# Mutating a minibinder against dCTP deaminase

Target, dCTP deaminase: MLADSEILEYVRSGQLIVEGFKEENLTPNGYDLTIAELMIPALGMRVNSGSSKIPPLTWFLTGTEEVVDLPRHITGQLWIRTSWARKGILSSFGKVDAGFRGNLTLSAFNASSREIEVSVGDRFAQIAFIRVSREPEKSYQERSGNYQDERGITLEPRKKSL

Starting binder: HEDDEDLEQLLEAFLQLFLELFPDAGDPDDDDLEKFFDAFNFENLSSEDLEKFFEKAFRFVRRNFPDKDSATYKQVIRFLEQFFYFFQFQFYNQ

Predicted structure:
């Protein structure tokens, strides 16, 4: 797991976080990602400024301000920040595959009985950067590539009738 | 606050249904929620398994909540739908 000084060295060399980097968002072993966009599919809401109230028991998406560009020897791991988890937000903890380039879309669920306010500009999730034990034979672009070089929130899940 | 009690009943029913579909997740008499979540995050869980699980969950709710105009039924169905989309998005976008 990279320390803050290691992350900063990569970023200053044009790697890891290539757009939207803010030094104040560094943590000892990660980086606090910033919300640039919110989407609440059930409400038909999509905003890139201000705040939204996430209804109870409701799925929502956030898109990051930051654009990552991971070399082939580094993967990312995502964690929801503790303040959101304590409010009852479930987030998908996902890997960011080595070689991925783009902003990040983070799926989340308000598992509480209350409306939760989420704002553009909030620090929502932290990414940790981890050296792989061996470089993958095929990168993200070579295996799936569905979201390579993507900007903004992309929504393509199949909807299932009830 | 009837809605809070109904939500707790929903989560209990959901847990019981999940344990029926994934019997290796744990003992139903055991309060070990970690086994439940470990089974749910199991790497060999296919998108087809997830879809089958939620199809059974929707069927279970429709059978056990016969008043489909009730606020409780609508809330449970909405919960399952939103929770399904949350997990489906995770699966297809990882």

The structures and binding effects described here, however reasonable they look, are computed and have not been measured.

Variant 1. The binder bearing I to V at position 77 and R to K at position 78 is predicted to underperform the starting design, which remains the current lead. In the binder's fourth helix, I77 has no steady target contact, while R78 hydrogen-bonds to target T58 and the backbone of P56 and L57. Lysine may be unable to span those partners, but the variant cannot be placed reliably on the target.

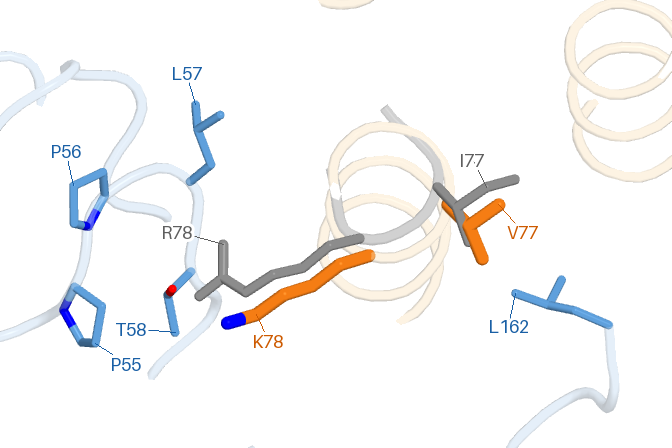
Binder positions 77 (I to V) and 78 (R to K) near target P56, L57 and T58, with old side chains gray, new ones orange and target residues blue. Here and below, any dashes link polar atoms that lie close in one sampled model; only those that persist from model to model count as bonds in the text.

Variant 2. Changing F to Y at position 58, Q to T at position 82 and F to L at position 83 seems to hurt predicted binding. Binder F58 makes no lasting target contact, but Q82 hydrogen-bonds to the backbone of target W59, and F83 rests against target F109. The smaller replacements may fall short of these partners, though the new pose is uncertain.

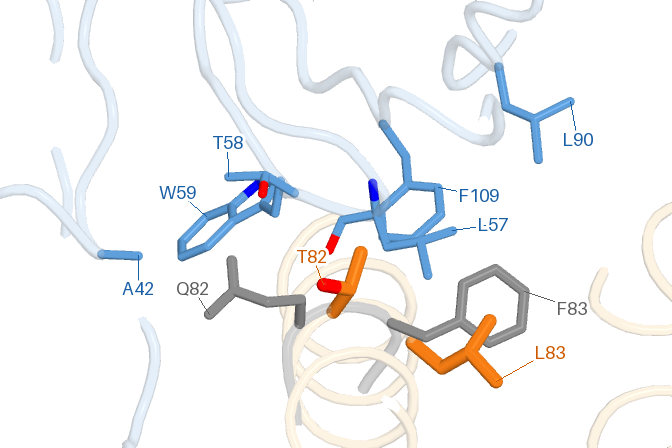
Q to T at position 82 and F to L at position 83, overlaid on the earlier pose beside target T58, W59 and F109.

Variant 3. Consider R to W at position 62 and F to S at position 86. Relative to the current lead, predicted affinity is lowered. Binder R62 has no stable target partner, whereas F86 sits among target W59, L90, S91, S107, A108 and F109. No dependable pose emerges, plausibly because serine leaves this largely hydrophobic site unfilled.

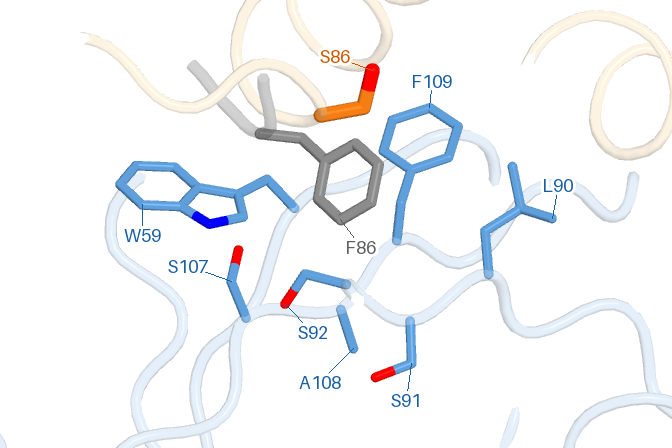
F to S at position 86, overlaid on the earlier pose among target W59, L90, S107 and F109.

Variant 4. If the binder acquires Q to Y at position 88, the complex is expected to be more stable. Q88, in the fourth helix, has no steady contact; tyrosine lies against target K160 and hydrogen-bonds to it. A ring with a hydroxyl suits lysine's greasy stem and polar groups. The pose also shifts, bringing binder L21 against target L57. This variant becomes the current lead.

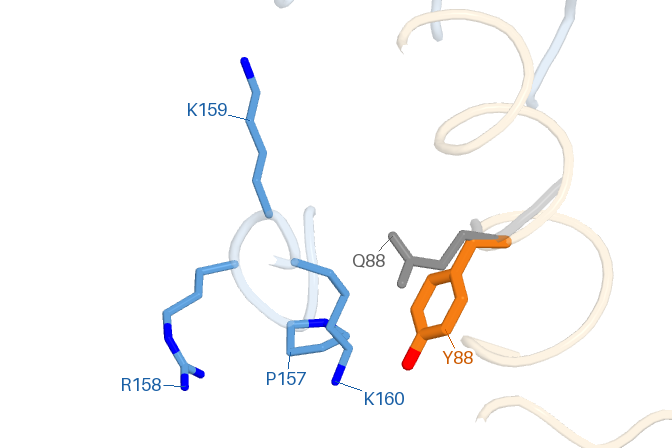
Q to Y at position 88, beside target R158, K159 and K160.

Variant 5. What Q to K at position 90 does, in the prediction, is sharply reduce binding. Binder Q90 nestles against target S92, and with lysine the binder has no trustworthy pose. As this is the only mutation, the site apparently prefers a neutral amide to a longer, positively charged side chain.

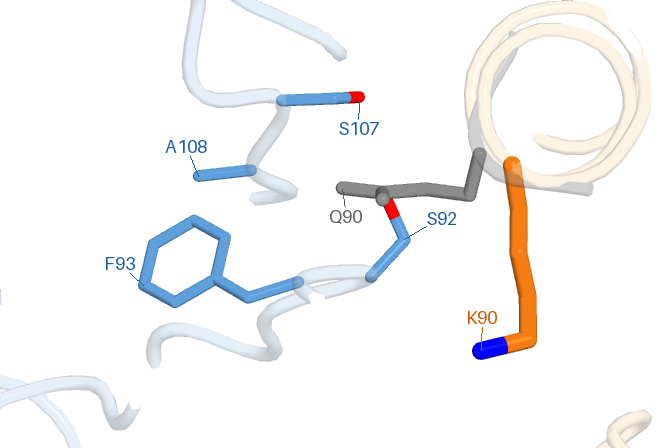
Q to K at position 90, near target S92, F93 and S107.

Variant 6. R to H at position 78 with Q to R at position 82 is expected to weaken binding greatly. Both original residues hydrogen-bond to the target stretch from P56 to W59. Histidine may be too short and arginine too bulky to keep those bonds, but the model settles on no clear arrangement, and either could be responsible.

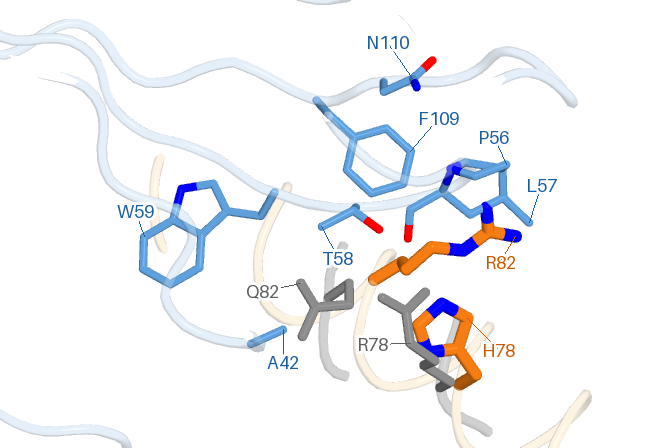
R to H at position 78 and Q to R at position 82, overlaid on the earlier pose along target P56 to W59.

Variant 7. The binder bearing Y to F at position 85 and F to M at position 86 is predicted to fall far behind the current lead. Binder Y85 touches target W59 and hydrogen-bonds to the backbone of K160. The mutations remove its hydroxyl and the ring that occupies the site between target W59 and F109. Either loss might explain why the pose becomes unreliable.

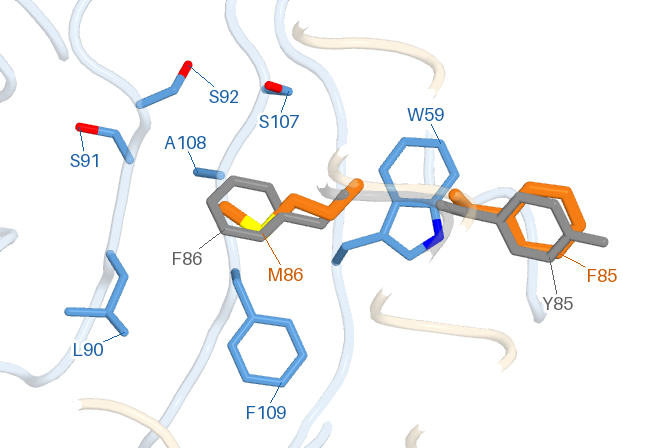
Y to F at position 85 and F to M at position 86, near target W59, L90 and F109.

Variant 8. The Q to P change at position 94 seems to hurt modelled binding. This last residue of the binder only grazes target K95, and the proline variant has no well-defined pose. So faint a contact does not explain the loss.

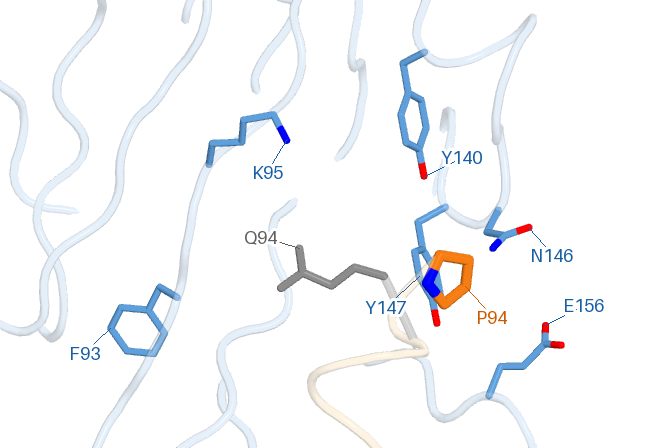
Q to P at position 94, overlaid on the earlier pose near target K95, N146 and Y147.

Variant 9. Consider R to Y at position 78 and F to Y at position 89. Predicted affinity is raised, and both mutations enter the current lead. Binder Y78 gives up arginine's backbone bonds but keeps a hydrogen bond to target T58 and presses against A42 and T58. Binder Y89 retains phenylalanine's contacts with target W59, L61, T105 and S107, reaches T154 and L155, and hydrogen-bonds to the T154 backbone. Each tyrosine pairs packing with a polar bond, so either may contribute.

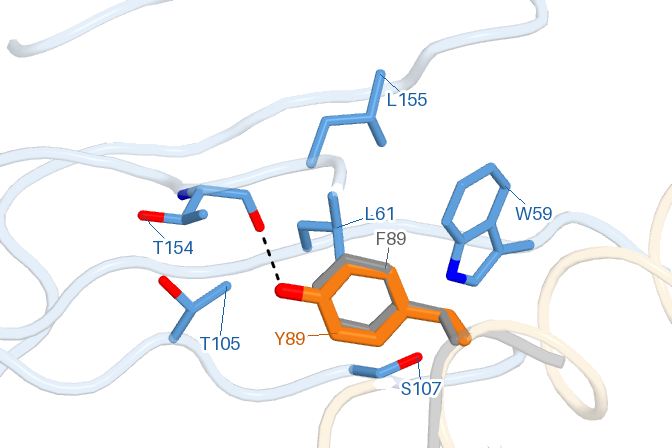
F to Y at position 89, among target W59, L61, T154 and L155.

Variant 10. Given D to K at position 3, Y to K at position 92 and Q to H at position 94, the complex is expected to be less stable. None of these binder positions holds the target steadily beforehand, and afterward only H94 brushes target K95 and T105. The pose moves and binder Q75 loses target L57, so the cost may be indirect.

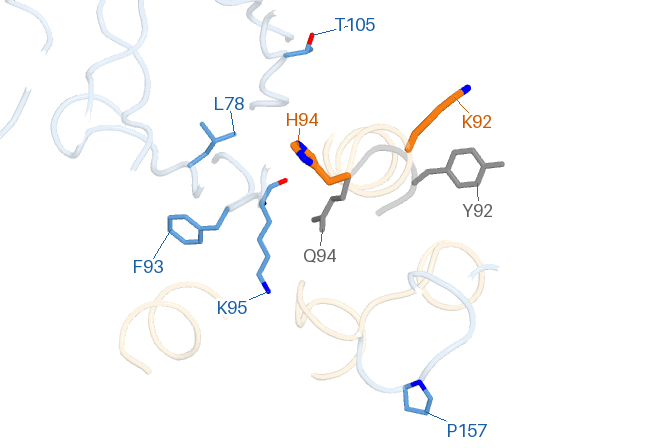
Y to K at position 92 and Q to H at position 94, near target K95, T105 and P157.

Variant 11. What F to W at position 86 does is cut predicted binding severely. Tryptophan touches the same target residues as phenylalanine, including W59, L90 and F109, without adding a hydrogen bond. The binder shifts and its Q75 leaves target L57. In these surroundings, the larger ring may displace the helix for no return.

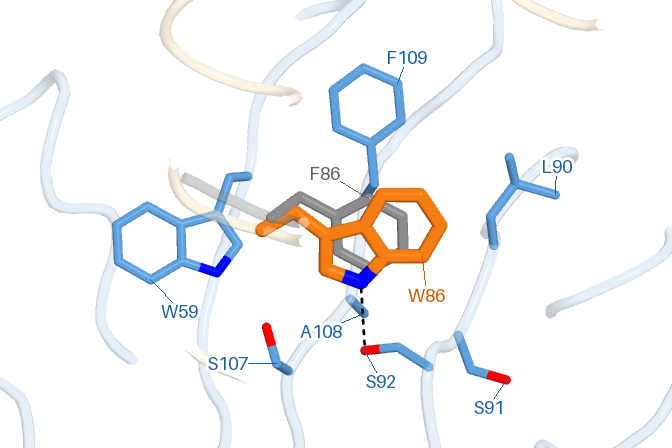
F to W at position 86, among target W59, L90, S107 and F109.

Variant 12. L to V at position 21, Y to E at position 78 and Y to F at position 89 are together expected to weaken binding greatly. They shorten the binder residue touching target L57, remove the ring against target A42 and T58, and delete the hydroxyl near the target T154 backbone. With no credible pose, these possible costs cannot be separated.

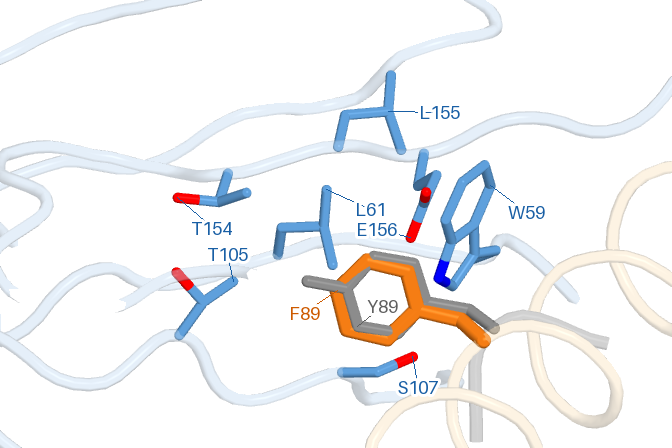
Y to F at position 89, near target W59, T154 and L155.

Variant 13. The binder bearing Q to S at position 9, L to F at position 17 and Q to L at position 82 is predicted to do far worse than the current lead. In the binder's first helix, Q9 has no steady contact and L17 touches target A111. Phenylalanine might crowd that spot, and leucine cannot supply Q82's side-chain hydrogen bonding toward target W59. The resulting pose is unresolved.

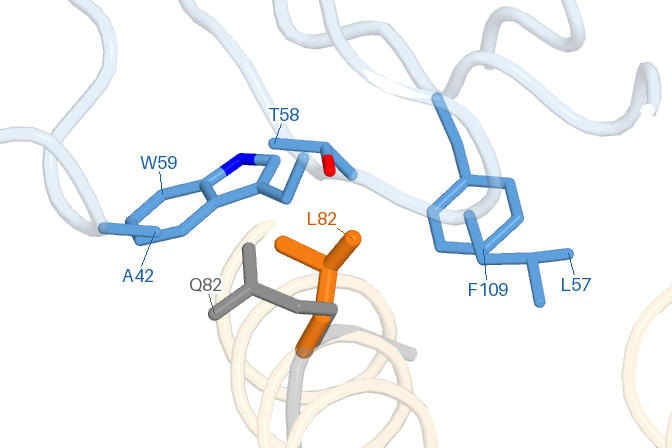
Q to L at position 82, overlaid on the earlier pose beside target L57, T58 and W59.

Variant 14. Changing L to I at position 17, Y to E at position 85 and F to W at position 86 seems to help predicted binding, and all are carried forward. Binder I17 only skims target L57, L90, F109 and A111. E85 stays against target W59 and adds a hydrogen bond to it, while W86 now hydrogen-bonds to target S107. As the pose shifts, binder L10 meets target S92, Y78 leaves target A42, and Y89 leaves target T105. Since tryptophan alone fares so poorly in variant 11, the accompanying mutations probably let it settle differently.

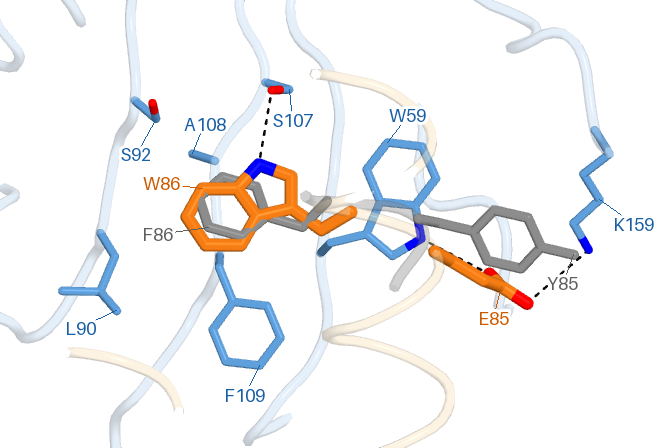
Y to E at position 85 and F to W at position 86, near target W59, S107 and F109.

Variant 15. Consider E to R at position 51 and Q to R at position 82. Predicted affinity drops steeply. Binder E51 lacks a steady partner, whereas Q82 fits along target L57, T58 and W59 and bonds to the W59 backbone. The pose is again indeterminate. Every variant replacing Q82 loses ground, which suggests a need for glutamine, although none changes it alone.

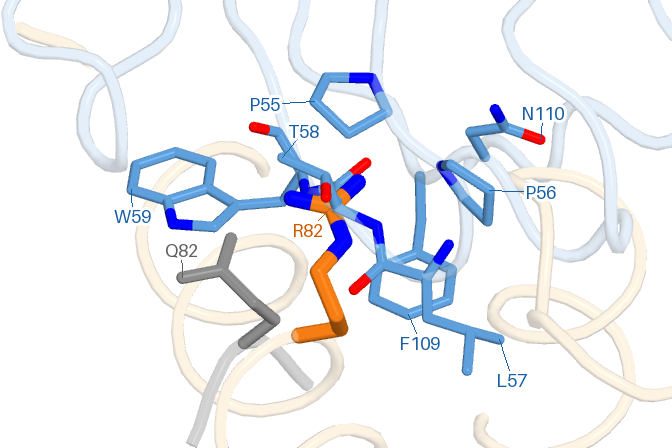
Q to R at position 82, overlaid on the earlier pose beside target L57, T58 and W59.

Variant 16. With L to I at position 10, F to M at position 79 and Y to F at position 89, the complex is expected to be less stable. The pose shifts, binder I10 loses leucine's contact with target S92, and M79 keeps target L57 but loses F109. Binder F89 still meets target W59, L61 and S107 and adds L155. The lost packing at positions 10 and 79 is a plausible cause.

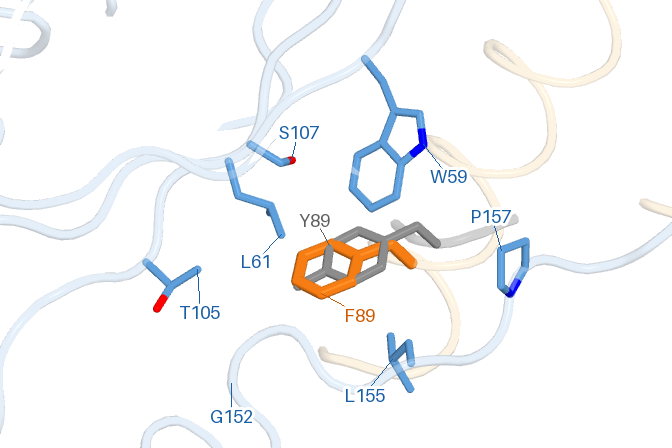
Y to F at position 89, among target W59, L61, S107 and L155.

Variant 17. What L to K at position 7, E to Y at position 51 and Q to K at position 75 do is boost predicted binding, so all are kept. Binder position 7 still has no steady contact, and K75 touches target L57 as glutamine did. Y51, in the third helix, newly lies against target K160, S161 and L162 and hydrogen-bonds to the K160 backbone. Binder F58 also gains target L162, F84 gains target R158, and the N93 backbone bonds to target Y147. Gripping the target's tail probably helps, though Y51 is not tested alone.

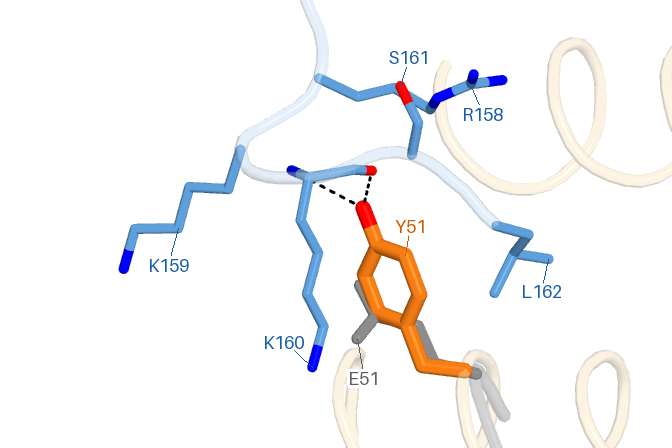
E to Y at position 51, beside target K160, S161 and L162.

Variant 17 is the best design overall, with a confidently modelled interface and far better predicted binding than the start. It combines the mutations of variants 4, 9, 14 and 17.

Final binder: HEDDEDKEQLLEAFLQIFLELFPDAGDPDDDDLEKFFDAFNFENLSSEDLYKFFEKAFRFVRRNFPDKDSATYKKVIYFLEQFFEWFYYQFYNQ

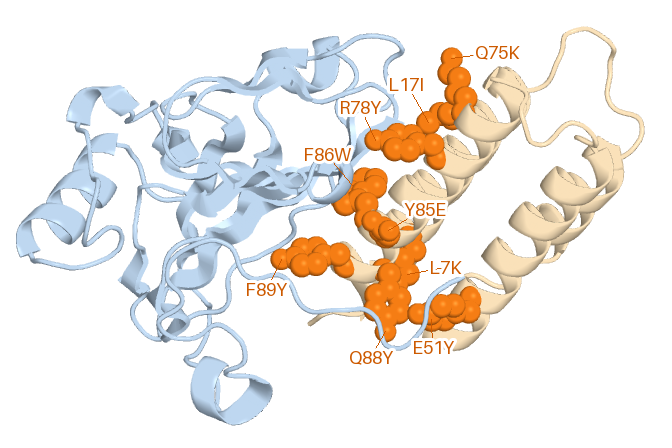
The final complex, with the target pale blue, the binder pale orange and side chains that differ from the start as orange spheres.

The predictions favor a binder whose fourth helix lays aromatic side chains across the target's strands. Binder F79 and F83 cover target F109, and position 86 needs a large ring between target W59, L90 and F109. Tryptophan is favored there only alongside I17 and E85, where it bonds to target S107. Tyrosines at binder positions 78 and 89 combine packing with hydrogen bonds to target T58 and the T154 backbone.

Polar residues hold the edges. The models favor glutamine at binder positions 82 and 90, facing target W59 and S92, and accommodate E85, which in the final design forms a salt bridge with target R158. The target's tail appears to suit aromatics: binder Y51, F54, F58, F84 and Y88 gather around its R158 to L162 stretch.

The clearest things to avoid, on these predictions, are lysine at binder position 90, proline at 94 and tryptophan at 86 without its accompanying mutations. Replacing Q82 or shrinking the rings at 79, 83 and 86 also looks unfavorable, though that evidence comes from combined mutations.